# Fitting a minibinder to a TonB C-terminal domain

How do you hold on to a surface that is part exposed backbone, part hydrophobic side chain and part charge? Backbone needs aligned hydrogen-bond partners, hydrophobic groups need a matching shape, and charges are costly to bury alone. That is the problem posed by our target, a TonB C-terminal domain-containing protein from a Verrucomicrobiota bacterium.

Here is the target: MIWPLIRGIMLRGICISTLITSQPLKAYPVRILGPSNWSSSAVDAHGVRHSGRQYKGENSPWMDDAIKTVKPEYGYTERAHRVGGFGLYRVMLDLKTGAVTKVTLIQSTGVPALDDNAMKALHQWLWKPGRWKEVDVPIAFLPFNR

And here is our starting 67-residue minibinder: QEDYEGDYVFKVTGNPSEETLRKLNEFQDRLRKAKSKKERRKIIKEVRKFAKENGIELDIIPFIEAQ

Predicted structure:
């Protein structure tokens, strides 16, 4: 059972003392969001997986190689009710065209409507051909950002 | 044309001081307000230097923000 371990890691790594106090809006001075394994990655044309964490916050080569992108829509009802989350989606690419052939859910936001919007948007993306056959894209729905 | 527009998650490992957390929050706010890729790259380099100088382990994770 990995759920308790993941929660423990998140709590220790975020300085959880702010979770015990009454919630001042500025109790989140550092935007420490998302689950522990939520980050971009890609598989190159040779089948080797590359972690986006190697780029230490700079854009990864596979994100720079996205030549057409469409932002997911945040549904009005979900945003108004402060419903959000962190999703991770695996995009399969045709190496010859860079076109998206399939999008699968790796990590759900917990809200099917938000996941649907993320995947609908990612199906409209286009990559530079020849370099990447699979890209994991982290998407967040943040109800407090307007 | 690069259409990447997102925000950043800072994951801090260890036991950072309150002053360290305050400074990290300032960096994150600067990243949110940055208007170019070049400006964001500069800020990321600055926060990595800050983390190294203060002995903190910092992951910086870019993501796509839904609209």
């Amino acid at each position: 059972m990995i759920w308790p371990l993941i929660r423990g890691i998140m709590l220790r790594g975020i300085c959880i003392s702010t979770l015990i106090t009454s919630q001042p809006l500025k109790a989140y001075p550092v935007r420490i969001l998302g689950p522990s394994n939520w980050s971009s990655s890609a598989v190159d044309a040779h089948g080797v997986r590359h972690s986006g964490r190697q780029y230490k916050g700079e854009n990864s080569p596979w994100m720079d190689d996205a030549i057409k992108t469409v932002k997911p829509e945040y549904g009005y009802t979900e945003r108004a009710h402060r419903v959000g989350g962190f999703g991770l989606y695996r995009v399969m690419l045709d190496l010859k065209t860079g076109a998206v052939t399939k999008v699968t859910l790796i990590q759900s936001t917990g809200v099917p409507a938000l996941d649907d919007n993320a995947m609908k948007a990612l199906h409209q993306w286009l990559w530079k051909p020849g370099r990447w056959k699979e890209v994991d894209v982290p998407i967040a729905f943040l109800p407090f950002n307007r | 044309q690069e259409d990447y527009e997102g925000d950043y998650v800072f994951k801090v490992t260890g036991n950072p001081s309150e002053e360290t957390l305050r400074k990290l929050n300032e960096f994150q706010d600067r990243l949110r307000k940055a208007k170019s890729k070049k400006e964001r790259r500069k800020i990321i380099k600055e926060v990595r230097k800050f983390a190294k100088e203060n002995g903190i382990e910092l992951d910086i994770i870019p993501f796509i923000e839904a609209q």

Every structure and binding outcome here is a prediction, with no affinity experiment behind it. We compare each variant with the reference, the best design so far, beginning with the starting sequence.

## Y4Q and I60K

This variant is predicted to bind worse. In the reference, binder Y4 rests against target N59 and M63, while binder I60 meets target G57 through packing and a backbone hydrogen bond. Both mutations make hydrophobic side chains polar, which may weaken that packing, but the variant cannot be placed reliably.

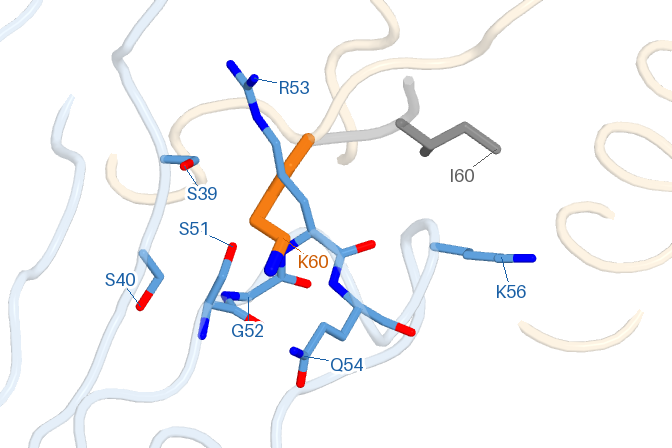
I60K overlaid on the reference pose near target R53, Q54 and K56, with the old side chain gray, the new one orange and target residues blue. In every panel, a dashed line is a polar contact in that particular model; the description keeps to bonds found in a majority of the models.

## E2D and K37R

Predicted binding is essentially unchanged. Binder position 2 has no lasting contact either way. The pose shifts, but arginine at binder 37 keeps lysine's salt bridge to target D64, so either positive group seems to serve.

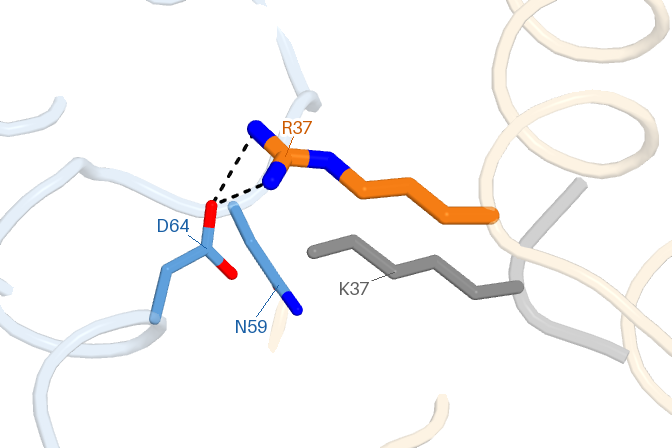
K37R with target N59 and D64.

## N25W and I61V

Together, these are predicted to bind worse. Binder N25 has no stable contact to lose, whereas binder I61 touches target S39. Tryptophan adds bulk and valine removes a carbon, but without a dependable pose we cannot tell which matters.

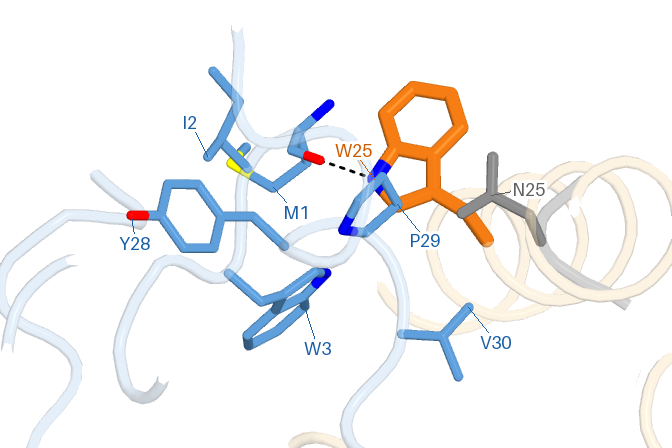
N25W near target Y28, P29 and V30.

## F63Y

The prediction here is for about the same binding. Binder F63 lies against target W38, P138, A140 and L142, and tyrosine keeps those partners. The patch apparently accepts the hydroxyl without rewarding it.

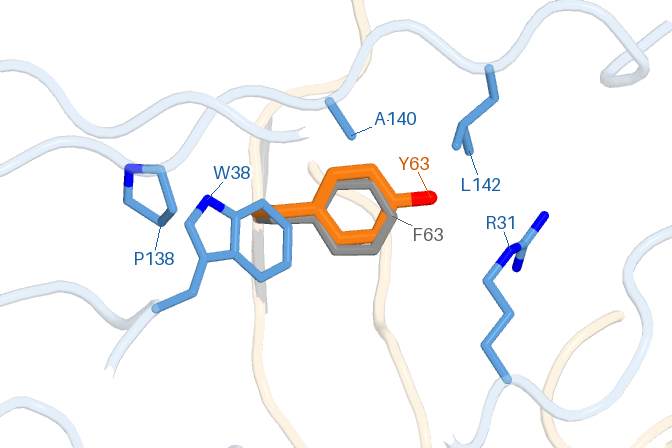
F63Y among target W38, P138, A140 and L142.

## L21M and I60F

The pair is predicted to bind worse. Binder L21 only grazes target V30, while binder I60 sits against target G57. A ring may fit poorly so close to the target backbone, though the pose is too uncertain to show that or to clear methionine of blame.

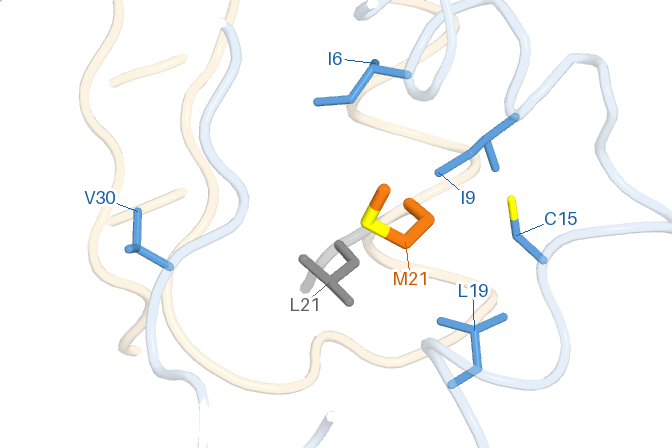
L21M near target L19 and V30.

## R22E, F63Y and E65R

This variant is predicted to bind far better and becomes the reference, carrying all three mutations forward. Binder position 22 makes no lasting contact, and binder Y63 keeps the packing that made little difference alone.

So look at binder position 65. Glutamate touches target L142 and hydrogen-bonds to N145. In the shifted pose, arginine hydrogen-bonds to the backbone of target L142 and F144 and lies against R146. Its long reach and multiple donors suit exposed carbonyls, making it the likeliest contributor, although it is not tested alone.

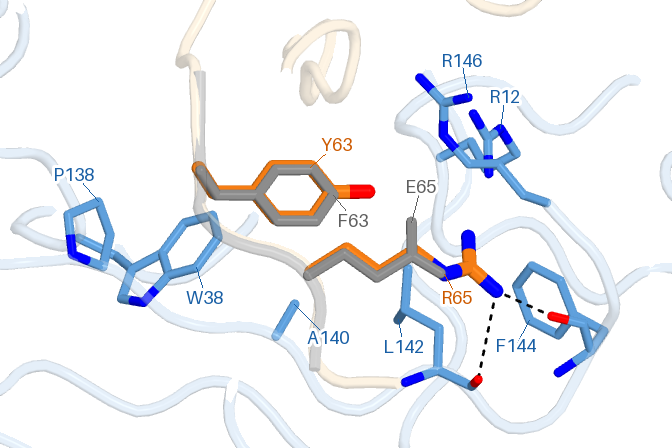
F63Y and E65R with target W38, L142, F144 and R146.

## Q28E and K33F

These mutations are predicted to make binding worse. Neither binder position has a steady partner in the reference, and the new glutamate and phenylalanine only brush target R31 and R146, respectively. Meanwhile the pose moves: binder V9 leaves target W38, and binder R65 loses its hydrogen bond to target L142. Those losses plausibly outweigh the glancing gains.

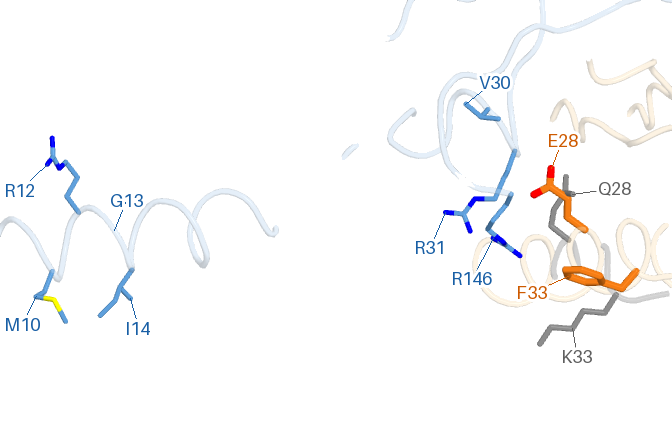
Q28E and K33F near target R31 and R146.

## Q28L

On its own, this leaves predicted binding about level, so we keep the reference. Binder Q28 has no regular partner, and leucine merely skims target Y28 and P29, probably burying too little surface to matter.

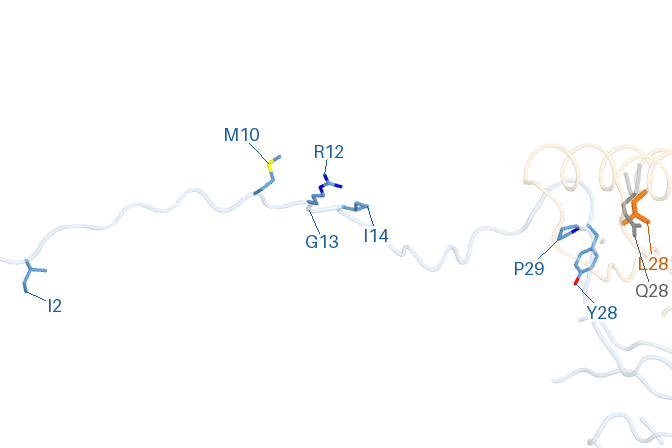
Q28L beside target Y28 and P29.

## V9Y and Y63W

Here the variant is predicted to bind far worse. Binder V9 and Y63 both lean on target W38 in the reference. Enlarging both may overcrowd their shared patch, but no trustworthy pose emerges to confirm it.

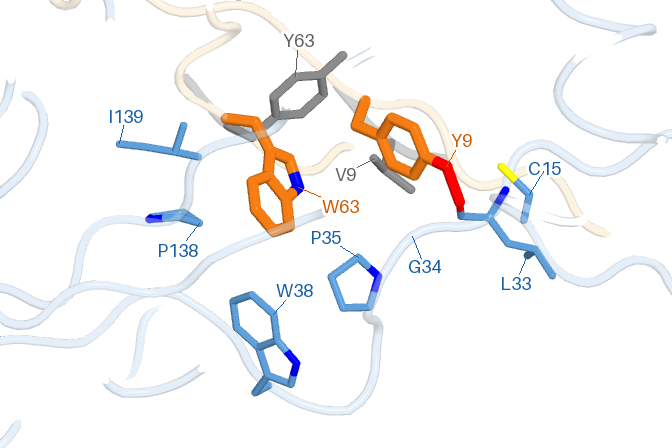
Y63W and V9Y around target L33, W38 and P138.

## V9I, E22R, R32M and R65M

This combination is predicted to bind far worse. The pose shifts, and binder I9 adds target F86 to its contact with W38. Binder R22 comes just within reach of target Y28, while binder M32 loosens the old contact with target R146.

Binder M65 lies against target N145 and R146, but its side chain cannot donate arginine's hydrogen bonds. Losing them is a reasonable explanation, with the caution that four things change at once.

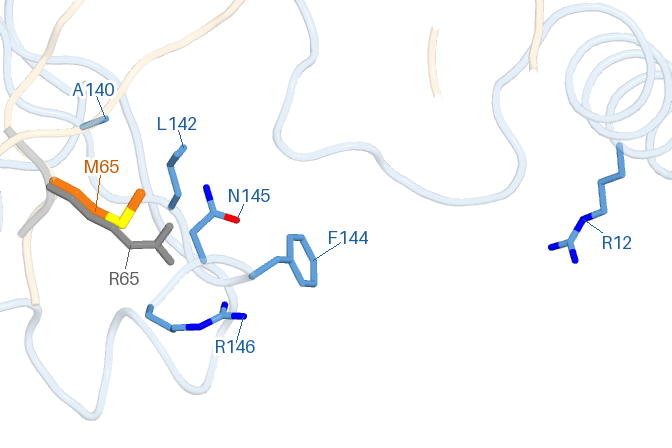
R65M beside target L142, F144, N145 and R146.

## D3S, K11R, Q28L and I44M

This variant is predicted to bind better, and we adopt it as the reference. Binder S3 now grazes target T69. Binder R11 turns lysine's faint contacts into packing on target P35 and S36, despite the like charge of target R53 nearby. Binder L28 settles against target R31, and binder M44 fits more closely than isoleucine against target G57.

The pose also shifts, letting binder V9 reach target R31, and binder V12 touch target I32 and hydrogen-bond to the L33 backbone. Since Q28L alone makes little difference, the gain presumably needs other members of this set.

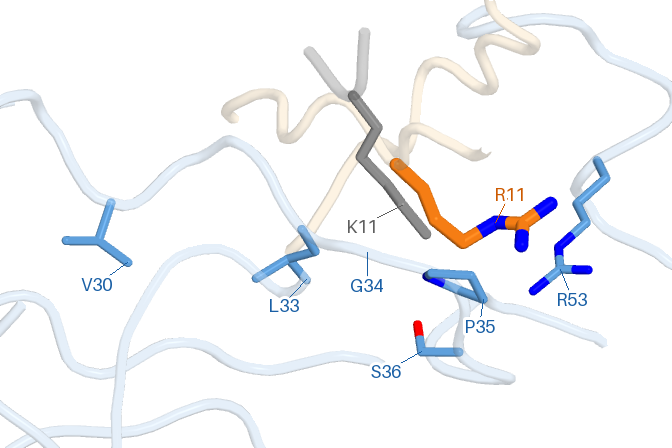
K11R with target P35, S36 and R53.

## Q1L, E22Y, K37F and R41M

The result is a design predicted to bind worse. Binder L1 gains packing on target M63 and T69, binder R11 gains a hydrogen bond to target S36, and binder 37 is unengaged before and after.

However, binder E22 trades its salt bridge with target K26 for tyrosine packing on target L25, and binder R41 trades its bridge with target E58 for methionine packing. The added hydrophobic contact seems not to repay the lost charge pairs.

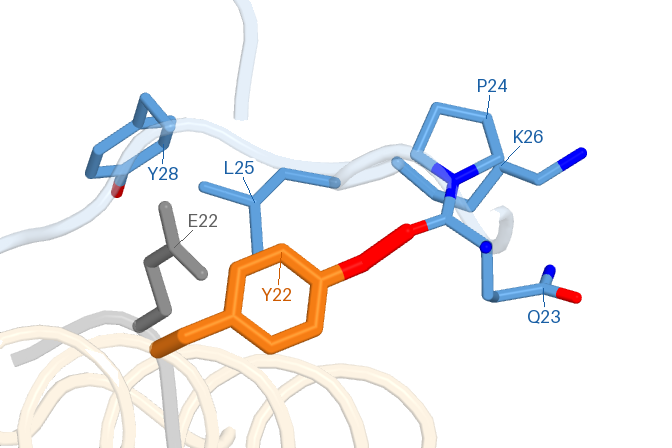
E22Y near target L25 and K26.

## V9L and R32D

With these two, the design is predicted to bind better and takes over as the reference. Binder L9 keeps target R31 and W38 while exchanging L33 for F86. Binder R32, which lies against another arginine, target R146, becomes an aspartate paired with target R31.

The first binder strand also rearranges. V12 lets go of target I32 and L33, but binder Y8 hydrogen-bonds to target R31, and binder F10 engages target I32 and the G34 backbone. Binder R11 no longer sits close to target R53. Better charge matching and better packing could both contribute.

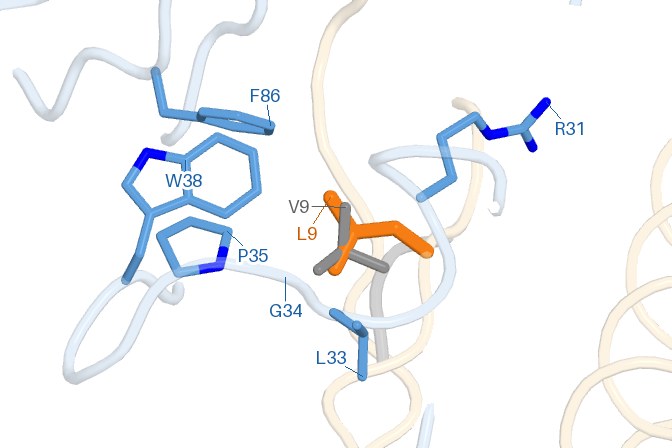
V9L with target R31, W38 and F86.

## R11K, K37W and I60M

Binding is predicted to be worse. Binder K11 swaps arginine's packing for a hydrogen bond to the target G34 backbone, and binder W37 exchanges a faint contact with target D64 for packing on E58 and N59.

Binder M60 loses isoleucine's backbone hydrogen bond and close fit to target G57. Binder P62 also leaves G57, and binder F10 leaves target I32 and G34, although binder Y8 and V12 gain contacts. Isoleucine branches next to the backbone and favors extended strands, so perhaps it holds this segment in place better.

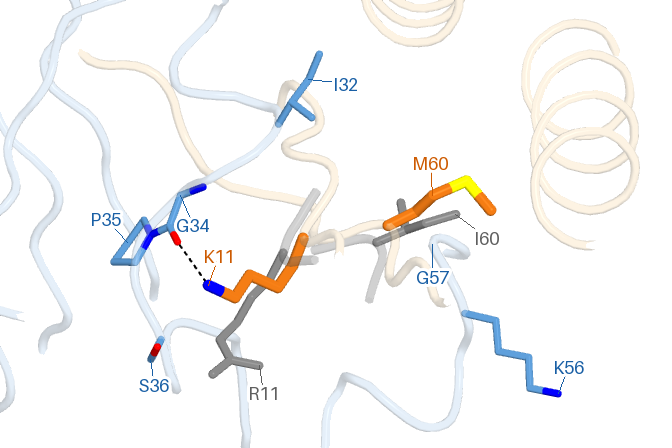
R11K and I60M with target G34, S36, K56 and G57.

## G6P

This single mutation is predicted to bind better, giving us a new reference. Binder G6 has no consistent contact, and proline only brushes target N59, which hardly explains the gain. Proline may instead stiffen the loop in a useful shape.

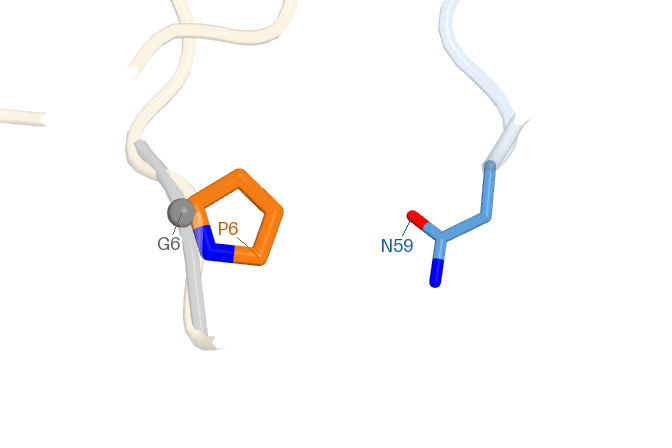
G6P beside target N59.

## D7E, R48M, D59A and P62L

The variant is predicted to bind far worse. In the reference, binder D7 grazes target R31, binder R48 hydrogen-bonds to the target K56 backbone, binder D59 pairs with target R53, and binder P62 rests on target G57. Methionine and alanine cannot reproduce those polar side-chain interactions, and leucine removes proline's constraint. With no reliable pose, we cannot divide the blame.

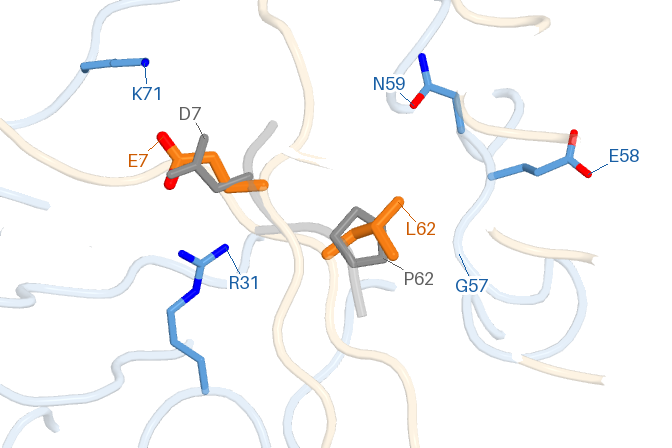
P62L and D7E overlaid on the reference pose near target R31, G57 and N59.

## What this target asks of a binder

The best design is the G6P variant, predicted to bind far better than the start. It carries D3S, G6P, V9L, K11R, R22E, Q28L, R32D, I44M, F63Y and E65R.

Its sequence is: QESYEPDYLFRVTGNPSEETLEKLNEFLDRLDKAKSKKERRKIMKEVRKFAKENGIELDIIPYIRAQ

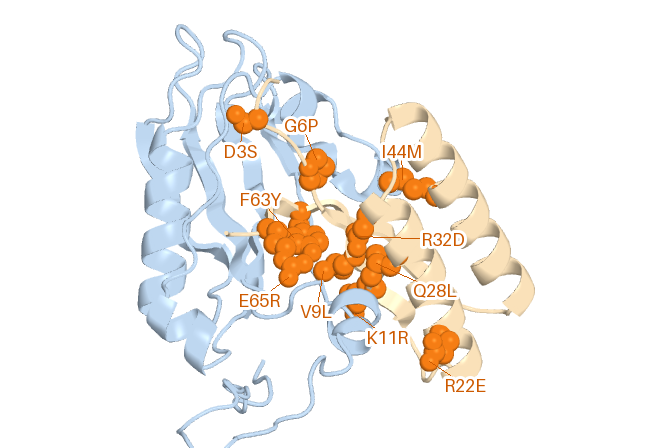
The final complex, with the target pale blue, the binder pale orange and side chains that differ from the start as orange spheres.

The predictions favor an interface built on backbone hydrogen bonds. Binder I64, A66 and Q67 pair with target P138, A140, P72 and Y74, binder I60 with target G57, and binder F10 and V12 with target R31, I32 and G34.

Around target W38, they favor leucine at binder 9 and phenylalanine or tyrosine at 63. They also favor isoleucine at binder 60, proline at loop position 6, and arginine at 65 to reach the target backbone around L142 and F144. At the charged sites, the model pairs binder D32 and D59 with target R31 and R53, and binder K37 and R41 with target D64 and E58.

They argue against enlarging binder 9 and 63 together, replacing I60, or trading salt bridges and hydrogen bonds for hydrophobic bulk. Most of these preferences come from combined mutations, so treat them as inferences to test one position at a time.